Minibinder mutations against a DUF6985 domain-containing protein

The binder covers a sheet surface on a DUF6985 domain-containing protein from Rhodobacterales, where exposed hydrophobic side chains lie among basic ones, bordered by loops and helices bearing acidic residues. The binder has 83 residues and meets this surface with a helix and neighbouring strands. All structures and effects described here are computed predictions, plausible but not verified by measurement.

Target sequence, possibly one domain of the protein: MNKTDALKVLMTAQKGFINKTVDEVGVPFLTGVSLPIRFFAEEIDLDLAADAIARFSRTSPSSRNLIQDHLFRAAQQSFEDCSCDFDSPQDQLDWESESTGRFNAAKVPTTSSEIWSLVKFNAIHIAPGGSAMHGQYVLKVSGECAWDGEHGVAVTFAGDGRLVGVGEA

Starting binder sequence: MELRILIRVIVEVRTPDGKIYRKVKEYYSSEDYDFNFALLYVIDKLERKYGAEVELLKNSKNYKIARLIDKKGNTIYVIAERN

Structure prediction before any mutation:
């Protein structure tokens, strides 16, 4: 999408303390998935945010392979660090475990491509990047994952479309 | 020079029958901008899973607080702080 289309998406946000767009943006590294944009209304300039979203929407889908590898390694590291906890039947906090409930019987993935069945992204979060990003905005594609129900998972992009990393939401 | 920030997130749930549940989590981040994202994931999760709605939000440089009400009548406070 271009900047004008991205601005139209942002303008569909319901007024409130935390905005959520009615229209969605296609996520290039996720086949056939579009997600709403979420942000604190007082933190963003819509014109600058639209520019960052437009660049994000035009990123190459080829980033998927790198993201897959990072997600797979994060899952493997979590299994190594907390293996007894992952295998244990759990749980007490129902609202914390709904997505994890879908994943409670999940196997440790043996191939990196299996990781996509262990994640579910729900929104694109956007906020200013400050001096660390030279004034660019930052986007986090955020959601749930099988290996960390507490923190979730996020794929982070700079406002120029560069993949920054994969980590917690 | 690498700067690390400490982000503290507090979630307090008050049930209609008067029970109070509270959880505190602390995170270190090398990315200063992570505080600008604080609470977005938690609020998304509460809205999606429990039909919670934000009734109040204060958002400032070092401090964010939201109050939500879910469909069961629980009052939920979520607070984020940074050093």
């Amino acid at each position: 999408m271009n900047k004008t289309d991205a601005l139209k998406v942002l303008m569909t946000a319901q007024k409130g303390f935390i905005n959520k767009t009615v229209d969605e943006v296609g996520v290039p590294f996720l086949t056939g998935v579009s997600l709403p944009i979420r942000f604190f209304a007082e933190e963003i300039d819509l014109d600058l945010a639209a520019d960052a979203i437009a660049r994000f929407s035009r990123t190459s889908p080829s980033s998927r392979n790198l993201i897959q590898d990072h997600l797979f390694r994060a899952a493997q590291q979590s299994f190594e660090d907390c293996s007894c906890d992952f295998d244990s039947p759990q749980d007490q906090l129902d609202w914390e475990s709904e997505s994890t409930g879908r994943f409670n019987a999940a196997k440790v993935p043996t191939t990196s491509s299996e990781i996509w069945s262990l994640v579910k992204f729900n929104a694109i979060h956007i906020a200013p990047g400050g001096s660390a990003m030279h004034g660019q905005y930052v986007l986090k594609v955020s959601g749930e994952c099988a290996w960390d129900g507490e923190h979730g998972v996020a794929v982070t992009f700079a406002g120029d479309g560069r993949l920054v990393g994969v980590g917690e939401a | 020079m690498e700067l690390r920030i400490l982000i503290r997130v507090i979630v307090e749930v008050r049930t209609p029958d008067g029970k109070i549940y509270r959880k505190v989590k602390e995170y270190y981040s090398s990315e200063d901008y992570d505080f600008n994202f604080a609470l977005l994931y938690v609020i998304d999760k509460l809205e999606r899973k429990y039909g919670a709605e934000v009734e109040l939000l204060k958002n400032s440089k070092n401090y964010k607080i939201a109050r939500l009400i879910d469909k069961k009548g629980n009052t939920i406070y979520v607070i984020a702080e940074r050093n």

The first design carries the binder mutations p.Leu56Trp/p.Lys64Arg. Leu56 only grazes target Phe17, while Lys64 rests on target Phe40 and forms a salt bridge with target Glu43. The pair is predicted to improve binding and is carried forward. Trp56 lies against Phe17, and Arg64 keeps Phe40 but not the salt bridge. The broad indole ring probably covers Phe17 better, though neither mutation is tested alone.

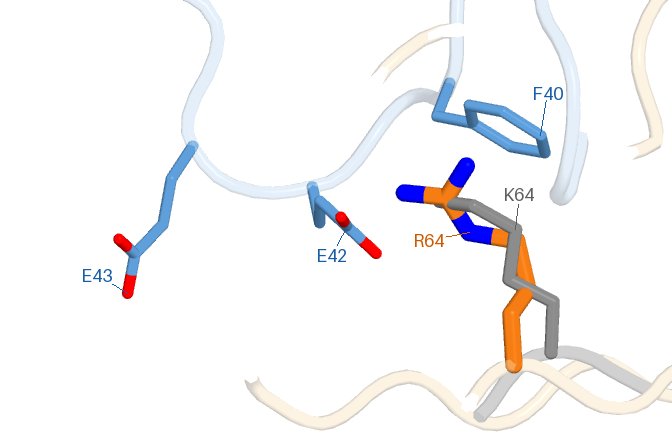
The p.Lys64Arg site, with the old side chain in gray, the new one in orange, and target Phe40, Glu42 and Glu43 in blue. The close-ups each come from a single predicted structure, whose polar contacts are dashed; only those that persist from model to model count as bonds in the text.

Next, p.Lys25Arg/p.Tyr33Glu changes a strand lysine that contacts target His151 and Glu168, and a helix tyrosine lying against target Gly129, Met133 and Val138. This design is predicted to impair binding. Arg25 moves to target Trp95 and Glu150, while Glu33 hydrogen-bonds to the backbone of target Gly130 but leaves Met133. A carboxylate may suit this nonpolar patch poorly.

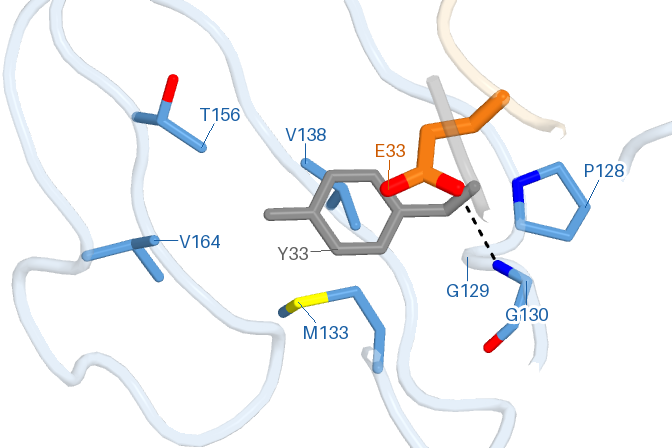
The p.Tyr33Glu site with target Gly129, Gly130, Met133 and Val138.

In p.Tyr33Glu/p.Val54Ser, the same tyrosine changes along with a strand valine touching target Phe17. The combination is predicted to impair binding severely. Glu33 again loses target Met133, and although Ser54 still reaches Phe17, binder Leu57 parts from target Phe17, Ile18 and Phe40. Poorer hydrophobic cover at both sites is a likely cause.

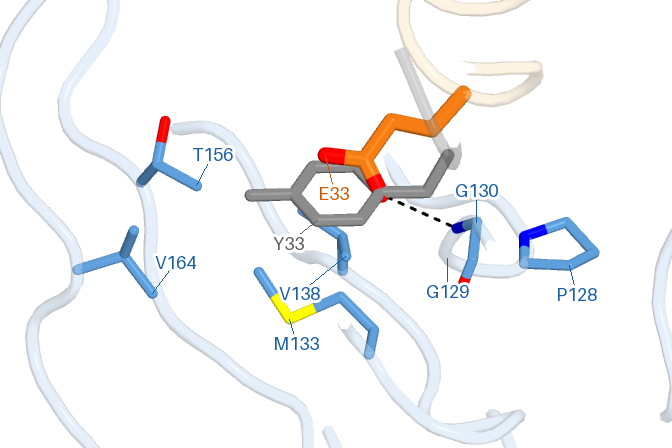
Target Gly129, Met133 and Val138 around p.Tyr33Glu.

The design p.Arg14Tyr/p.Tyr33Glu alters that tyrosine and a strand arginine with no stable target contact. It too is predicted to impair binding greatly. Tyr14 finds no partner, Glu33 loses target Met133 and Val138, and the binder shifts. The recurring losses suggest that the Tyr33 ring matters.

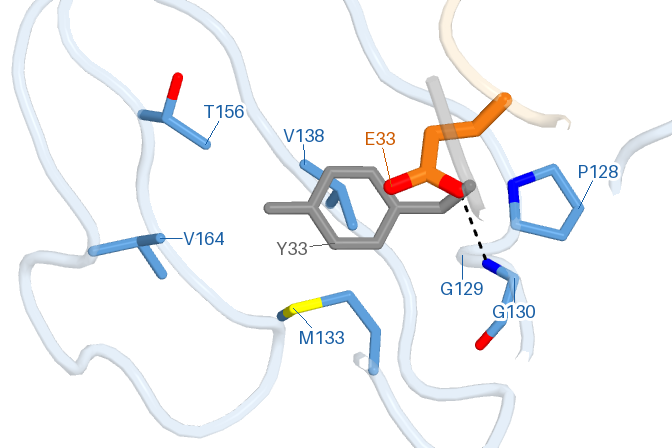
A view of p.Tyr33Glu beside target Gly130, Met133 and Val138.

With p.Lys45Leu/p.Arg64Ile, the residues replaced are a helix lysine hydrogen-bonded to the backbone of target Gly149 and a strand arginine on target Phe40. Binding is predicted to be strongly impaired. In a shifted pose, Leu45 meets target Trp95 and Glu144, and Ile64 meets target Phe17. Leucine cannot supply the lysine's hydrogen bond, which may help position the helix.

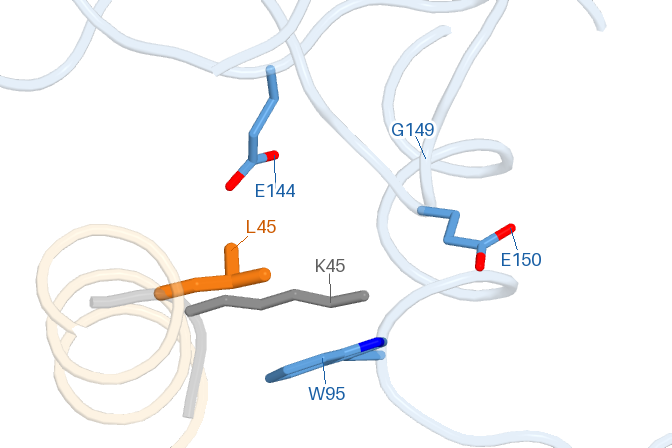
The p.Lys45Leu site with target Trp95, Glu144 and Gly149.

The mutations p.Lys25Arg/p.Asn59Leu replace the lysine at target His151 and Glu168, and a strand asparagine that brushes target Glu42. They are predicted to improve binding, and join Trp56 and Arg64 in the best design so far. Arg25 gives up Glu168 but hydrogen-bonds to His151 and the backbone of target Glu150. Leu59 settles against target Phe40 and Glu42, while binder Arg64 leaves Phe40. Either the guanidinium's hydrogen bonds or the leucine's nonpolar cover could account for the gain.

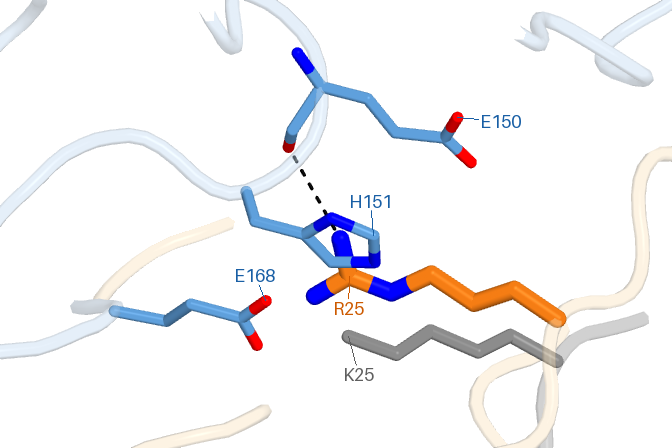
Target Glu150, His151 and Glu168 around p.Lys25Arg.

On this background, p.Tyr33Arg/p.Leu59Met alters the tyrosine on the target's Met133 and Val138 patch and the leucine on target Phe40 and Glu42. The change is predicted to impair binding sharply. Arg33 makes no lasting contact, Met59 keeps only Phe40, and the binder shifts, separating its Asp34 from target Lys140. The patch appears to welcome neither charge.

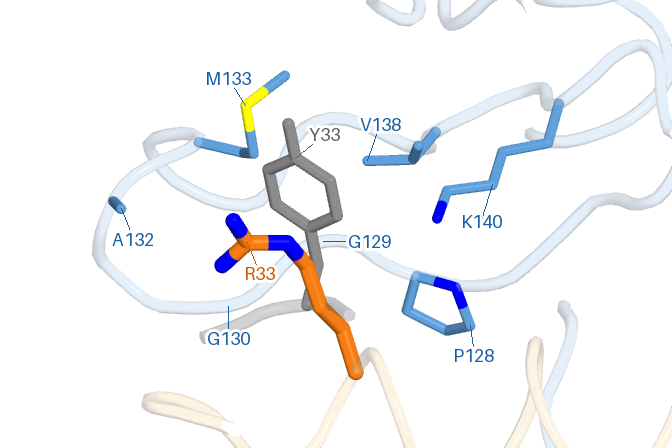
The p.Tyr33Arg site with target Met133, Val138 and Lys140.

Within the helix, p.Asn36His/p.Leu39Val replaces an asparagine hydrogen-bonded to the backbone of target Pro128 and a leucine against target Phe40. A large impairment of binding is predicted. His36 trades Pro128 for target Phe40, Ala127 and Glu43. Val39 still touches Phe40, but binder Ile43 no longer does. The new contacts apparently cannot make up for the backbone bond and the original packing.

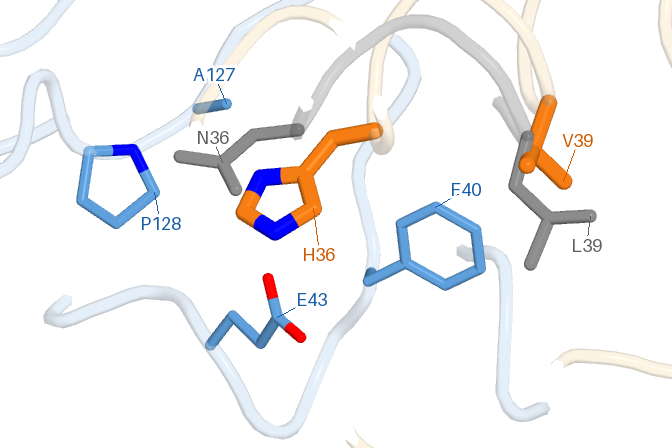
Target Phe40, Glu43, Ala127 and Pro128 around p.Asn36His/p.Leu39Val.

The strand mutations p.Val24Ile/p.Glu55Gly affect a valine without a steady target partner and a glutamate that skims target Phe17. Predicted binding is essentially unchanged, and the pair is not kept. The contacts also stay the same, suggesting that both positions are peripheral.

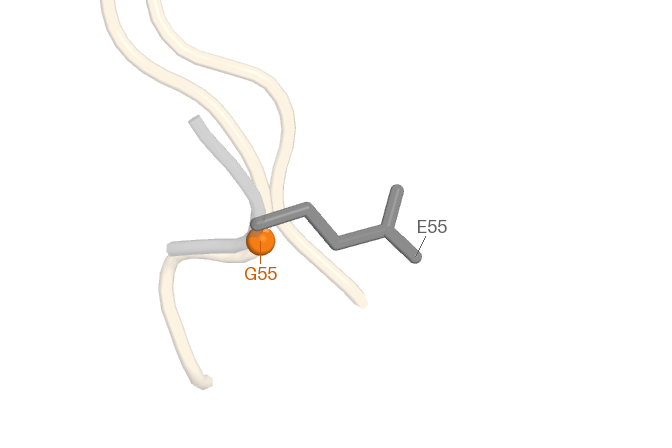
The p.Glu55Gly site, with no target residue near enough to draw.

In p.Val54Ser/p.Ala66Ile, the valine starts against target Phe17 and Ile18, while the strand alanine has no regular contact. The design is predicted to impair binding. Ser54 only grazes the valine's partners, and Ile66 scarcely reaches target Ile18 and Phe40. A small polar serine probably covers this hydrophobic spot less well.

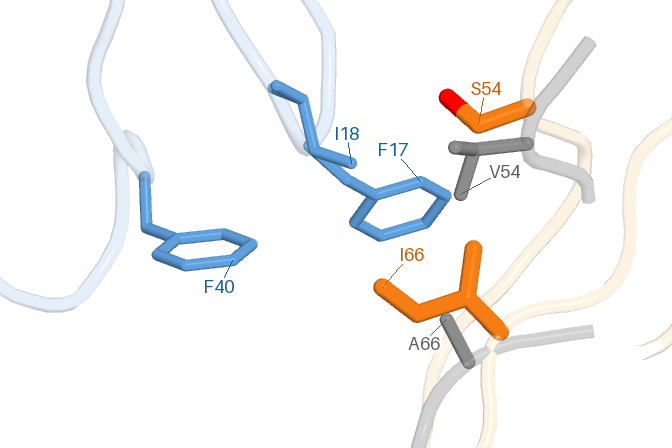
A view of p.Val54Ser/p.Ala66Ile with target Phe17, Ile18 and Phe40.

The pair p.Leu39Val/p.Asn62Arg changes the leucine on target Phe40 and a loop asparagine lacking stable target contacts. Binding is predicted to be impaired. Val39 retains Phe40 and Arg62 gains nothing, while binder Ile43 again loses Phe40 and binder Asn36 loses target Pro128. Valine, shorter and less suited to helices, may disturb its neighbours.

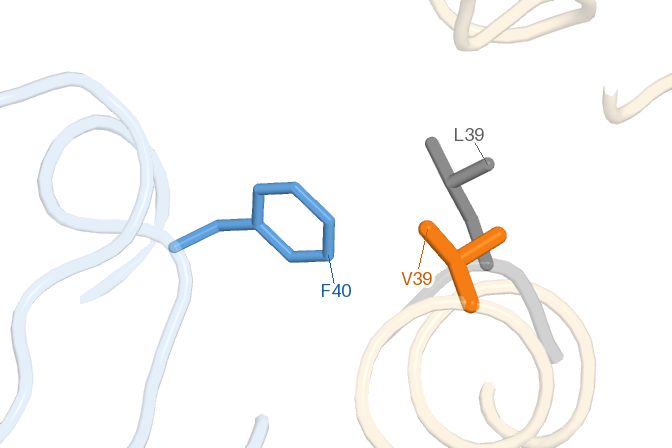
The p.Leu39Val site beside target Phe40.

Another design, p.Val54Ser/p.Asn74Tyr, replaces the valine on target Phe17 and Ile18 and a strand asparagine with no persistent contact. It is predicted to impair binding. Ser54 holds only Phe17 and Tyr74 does not engage the target, again pointing to a need for nonpolar bulk at position 54.

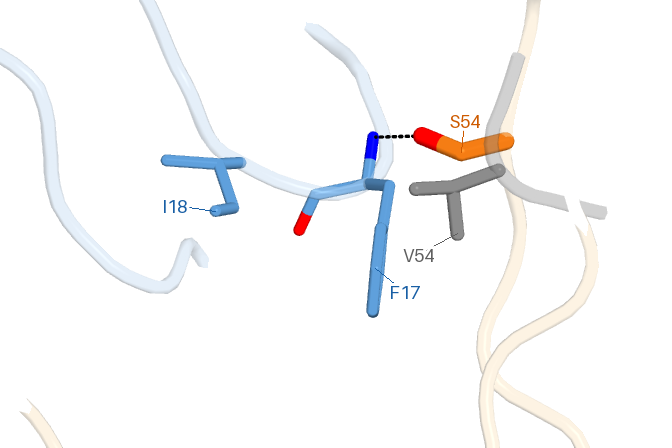
Target Phe17 and Ile18 beside p.Val54Ser.

With p.Tyr21Gln/p.Arg25Glu, a strand tyrosine without steady contacts changes alongside the arginine bonded to target Glu150 and His151. These mutations are predicted to impair binding severely. The binder cannot be placed reliably, so its new contacts are unknown. Repulsion between Glu25 and the acidic target loop is a plausible cause.

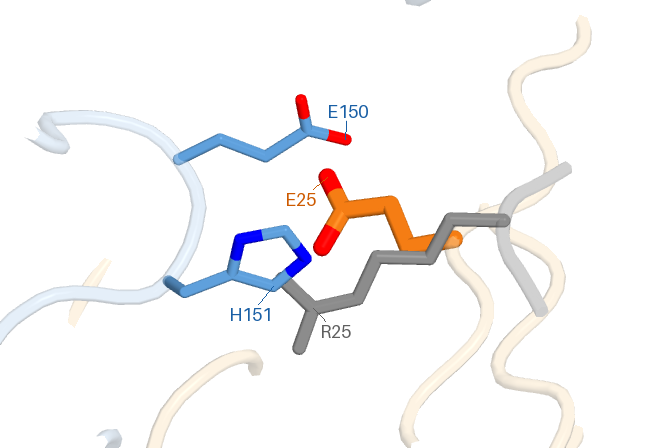
The p.Arg25Glu mutation laid onto the earlier design's pose, with target Glu150 and His151.

The design p.Tyr21Leu/p.Glu55Gln alters that same tyrosine and the glutamate at the fringe of target Phe17. It is predicted to impair binding. Neither new residue gains a contact. Elsewhere, binder Lys23 loses its salt bridge to target Glu150, but contacts at the mutated sites do not explain the result.

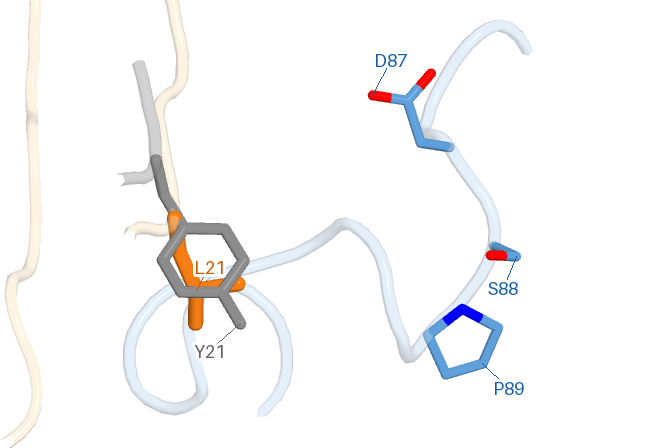
The p.Tyr21Leu site with target Asp87, Ser88 and Pro89.

In mid-helix, p.Phe37Tyr/p.Tyr41Thr replaces a phenylalanine seated on target His125, Ile126, Ala127, Val138 and Lys140, and a tyrosine on target His125, His151 and Ala169. Binding is predicted to be greatly impaired. The pose changes, Tyr37 moves toward target Ser142 and Ala169, and Thr41 hardly reaches His125. The added hydroxyl may fit the phenylalanine's site poorly, and threonine is probably too short to replace a ring.

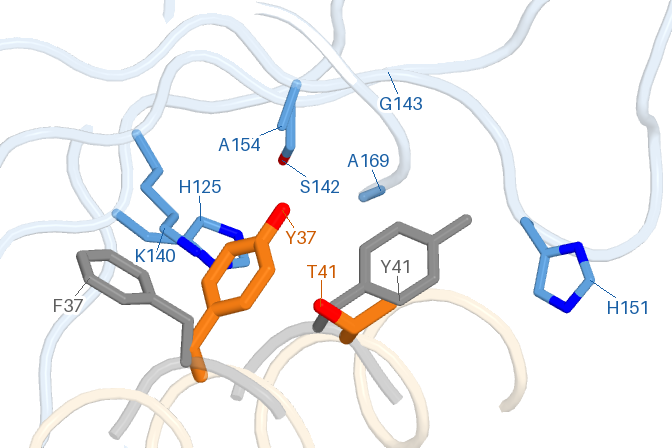
Target His125, Lys140, Ser142, His151 and Ala169 around p.Phe37Tyr/p.Tyr41Thr.

In p.Leu40Asn/p.Arg64Tyr, the helix leucine starts among target Ile18, Arg38, Phe39, Phe40 and His125, and the arginine by now forms a salt bridge with target Glu43. The pair is predicted to impair binding drastically. No dependable arrangement of the complex emerges. A polar amide in the hydrophobic centre, the removal of the charge, or both may be responsible.

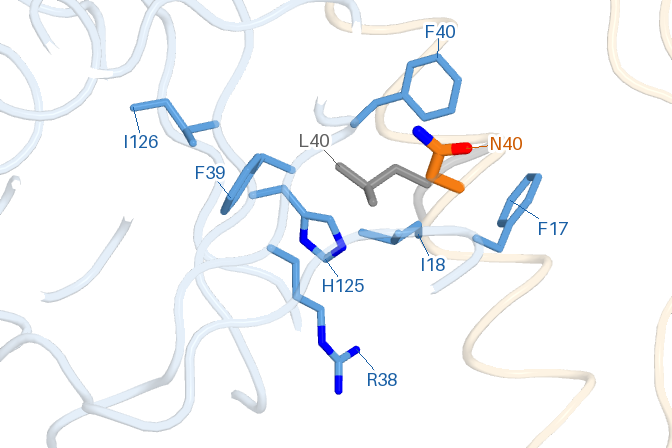
The p.Leu40Asn site with target Ile18, Arg38, Phe39, Phe40 and His125.

The mutations p.Tyr41Trp/p.Trp56Pro replace the tyrosine on target His125, His151 and Ala169 and the tryptophan on target Phe17. They are predicted to impair binding. Trp41 leaves His125 and extends to target Gly143, Glu144 and Gly152, while Pro56 makes only glancing contact with Phe17. Proline removes the aromatic cover and may distort the strand, so the effect of Trp41 itself is unclear.

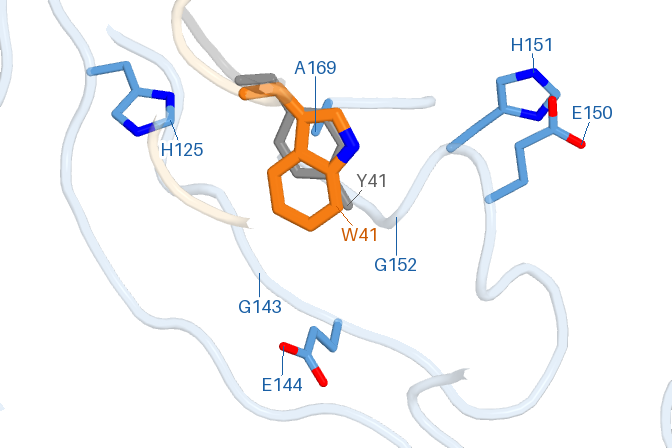
A view of p.Tyr41Trp with target His125, Glu144, His151 and Ala169.

The best design overall is p.Lys25Arg/p.Leu56Trp/p.Asn59Leu/p.Lys64Arg, which has a confidently modelled interface and is predicted to improve binding over the start.

Its sequence: MELRILIRVIVEVRTPDGKIYRKVREYYSSEDYDFNFALLYVIDKLERKYGAEVEWLKLSKNYRIARLIDKKGNTIYVIAERN

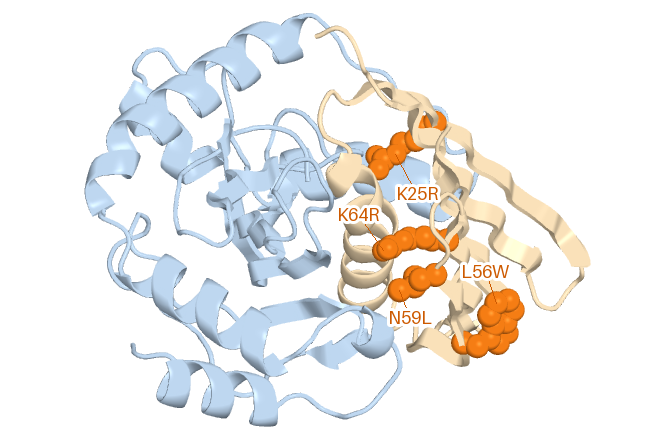
The whole final complex, with the target in pale blue, the binder in pale orange and the mutated side chains as orange spheres.

The predictions favor a binder helix with a hydrophobic face: aromatic rings at 33, 37 and 41, over target Met133, Val138 and His125, and leucines at 39 and 40 against target Phe40. On the binder's strands, Val54, Trp56, Leu57 and Leu59 extend that cover across target Phe17, Ile18 and Phe40. Around this core, they favor hydrogen-bond donors to the target backbone at binder Arg25, Asn36 and Lys45. Salt bridges from binder Asp34 to target Lys140, Asp44 and Glu47 to target Arg38, and Arg48 to target Glu144 are present but untested by mutation.

The predictions disfavor a charge at binder position 33, an acid at 25, small polar residues at 40, 41 or 54, valine at 39 and proline at 56. Because all mutations come in pairs, these preferences are inferences, best supported where they recur, at 33, 39 and 54.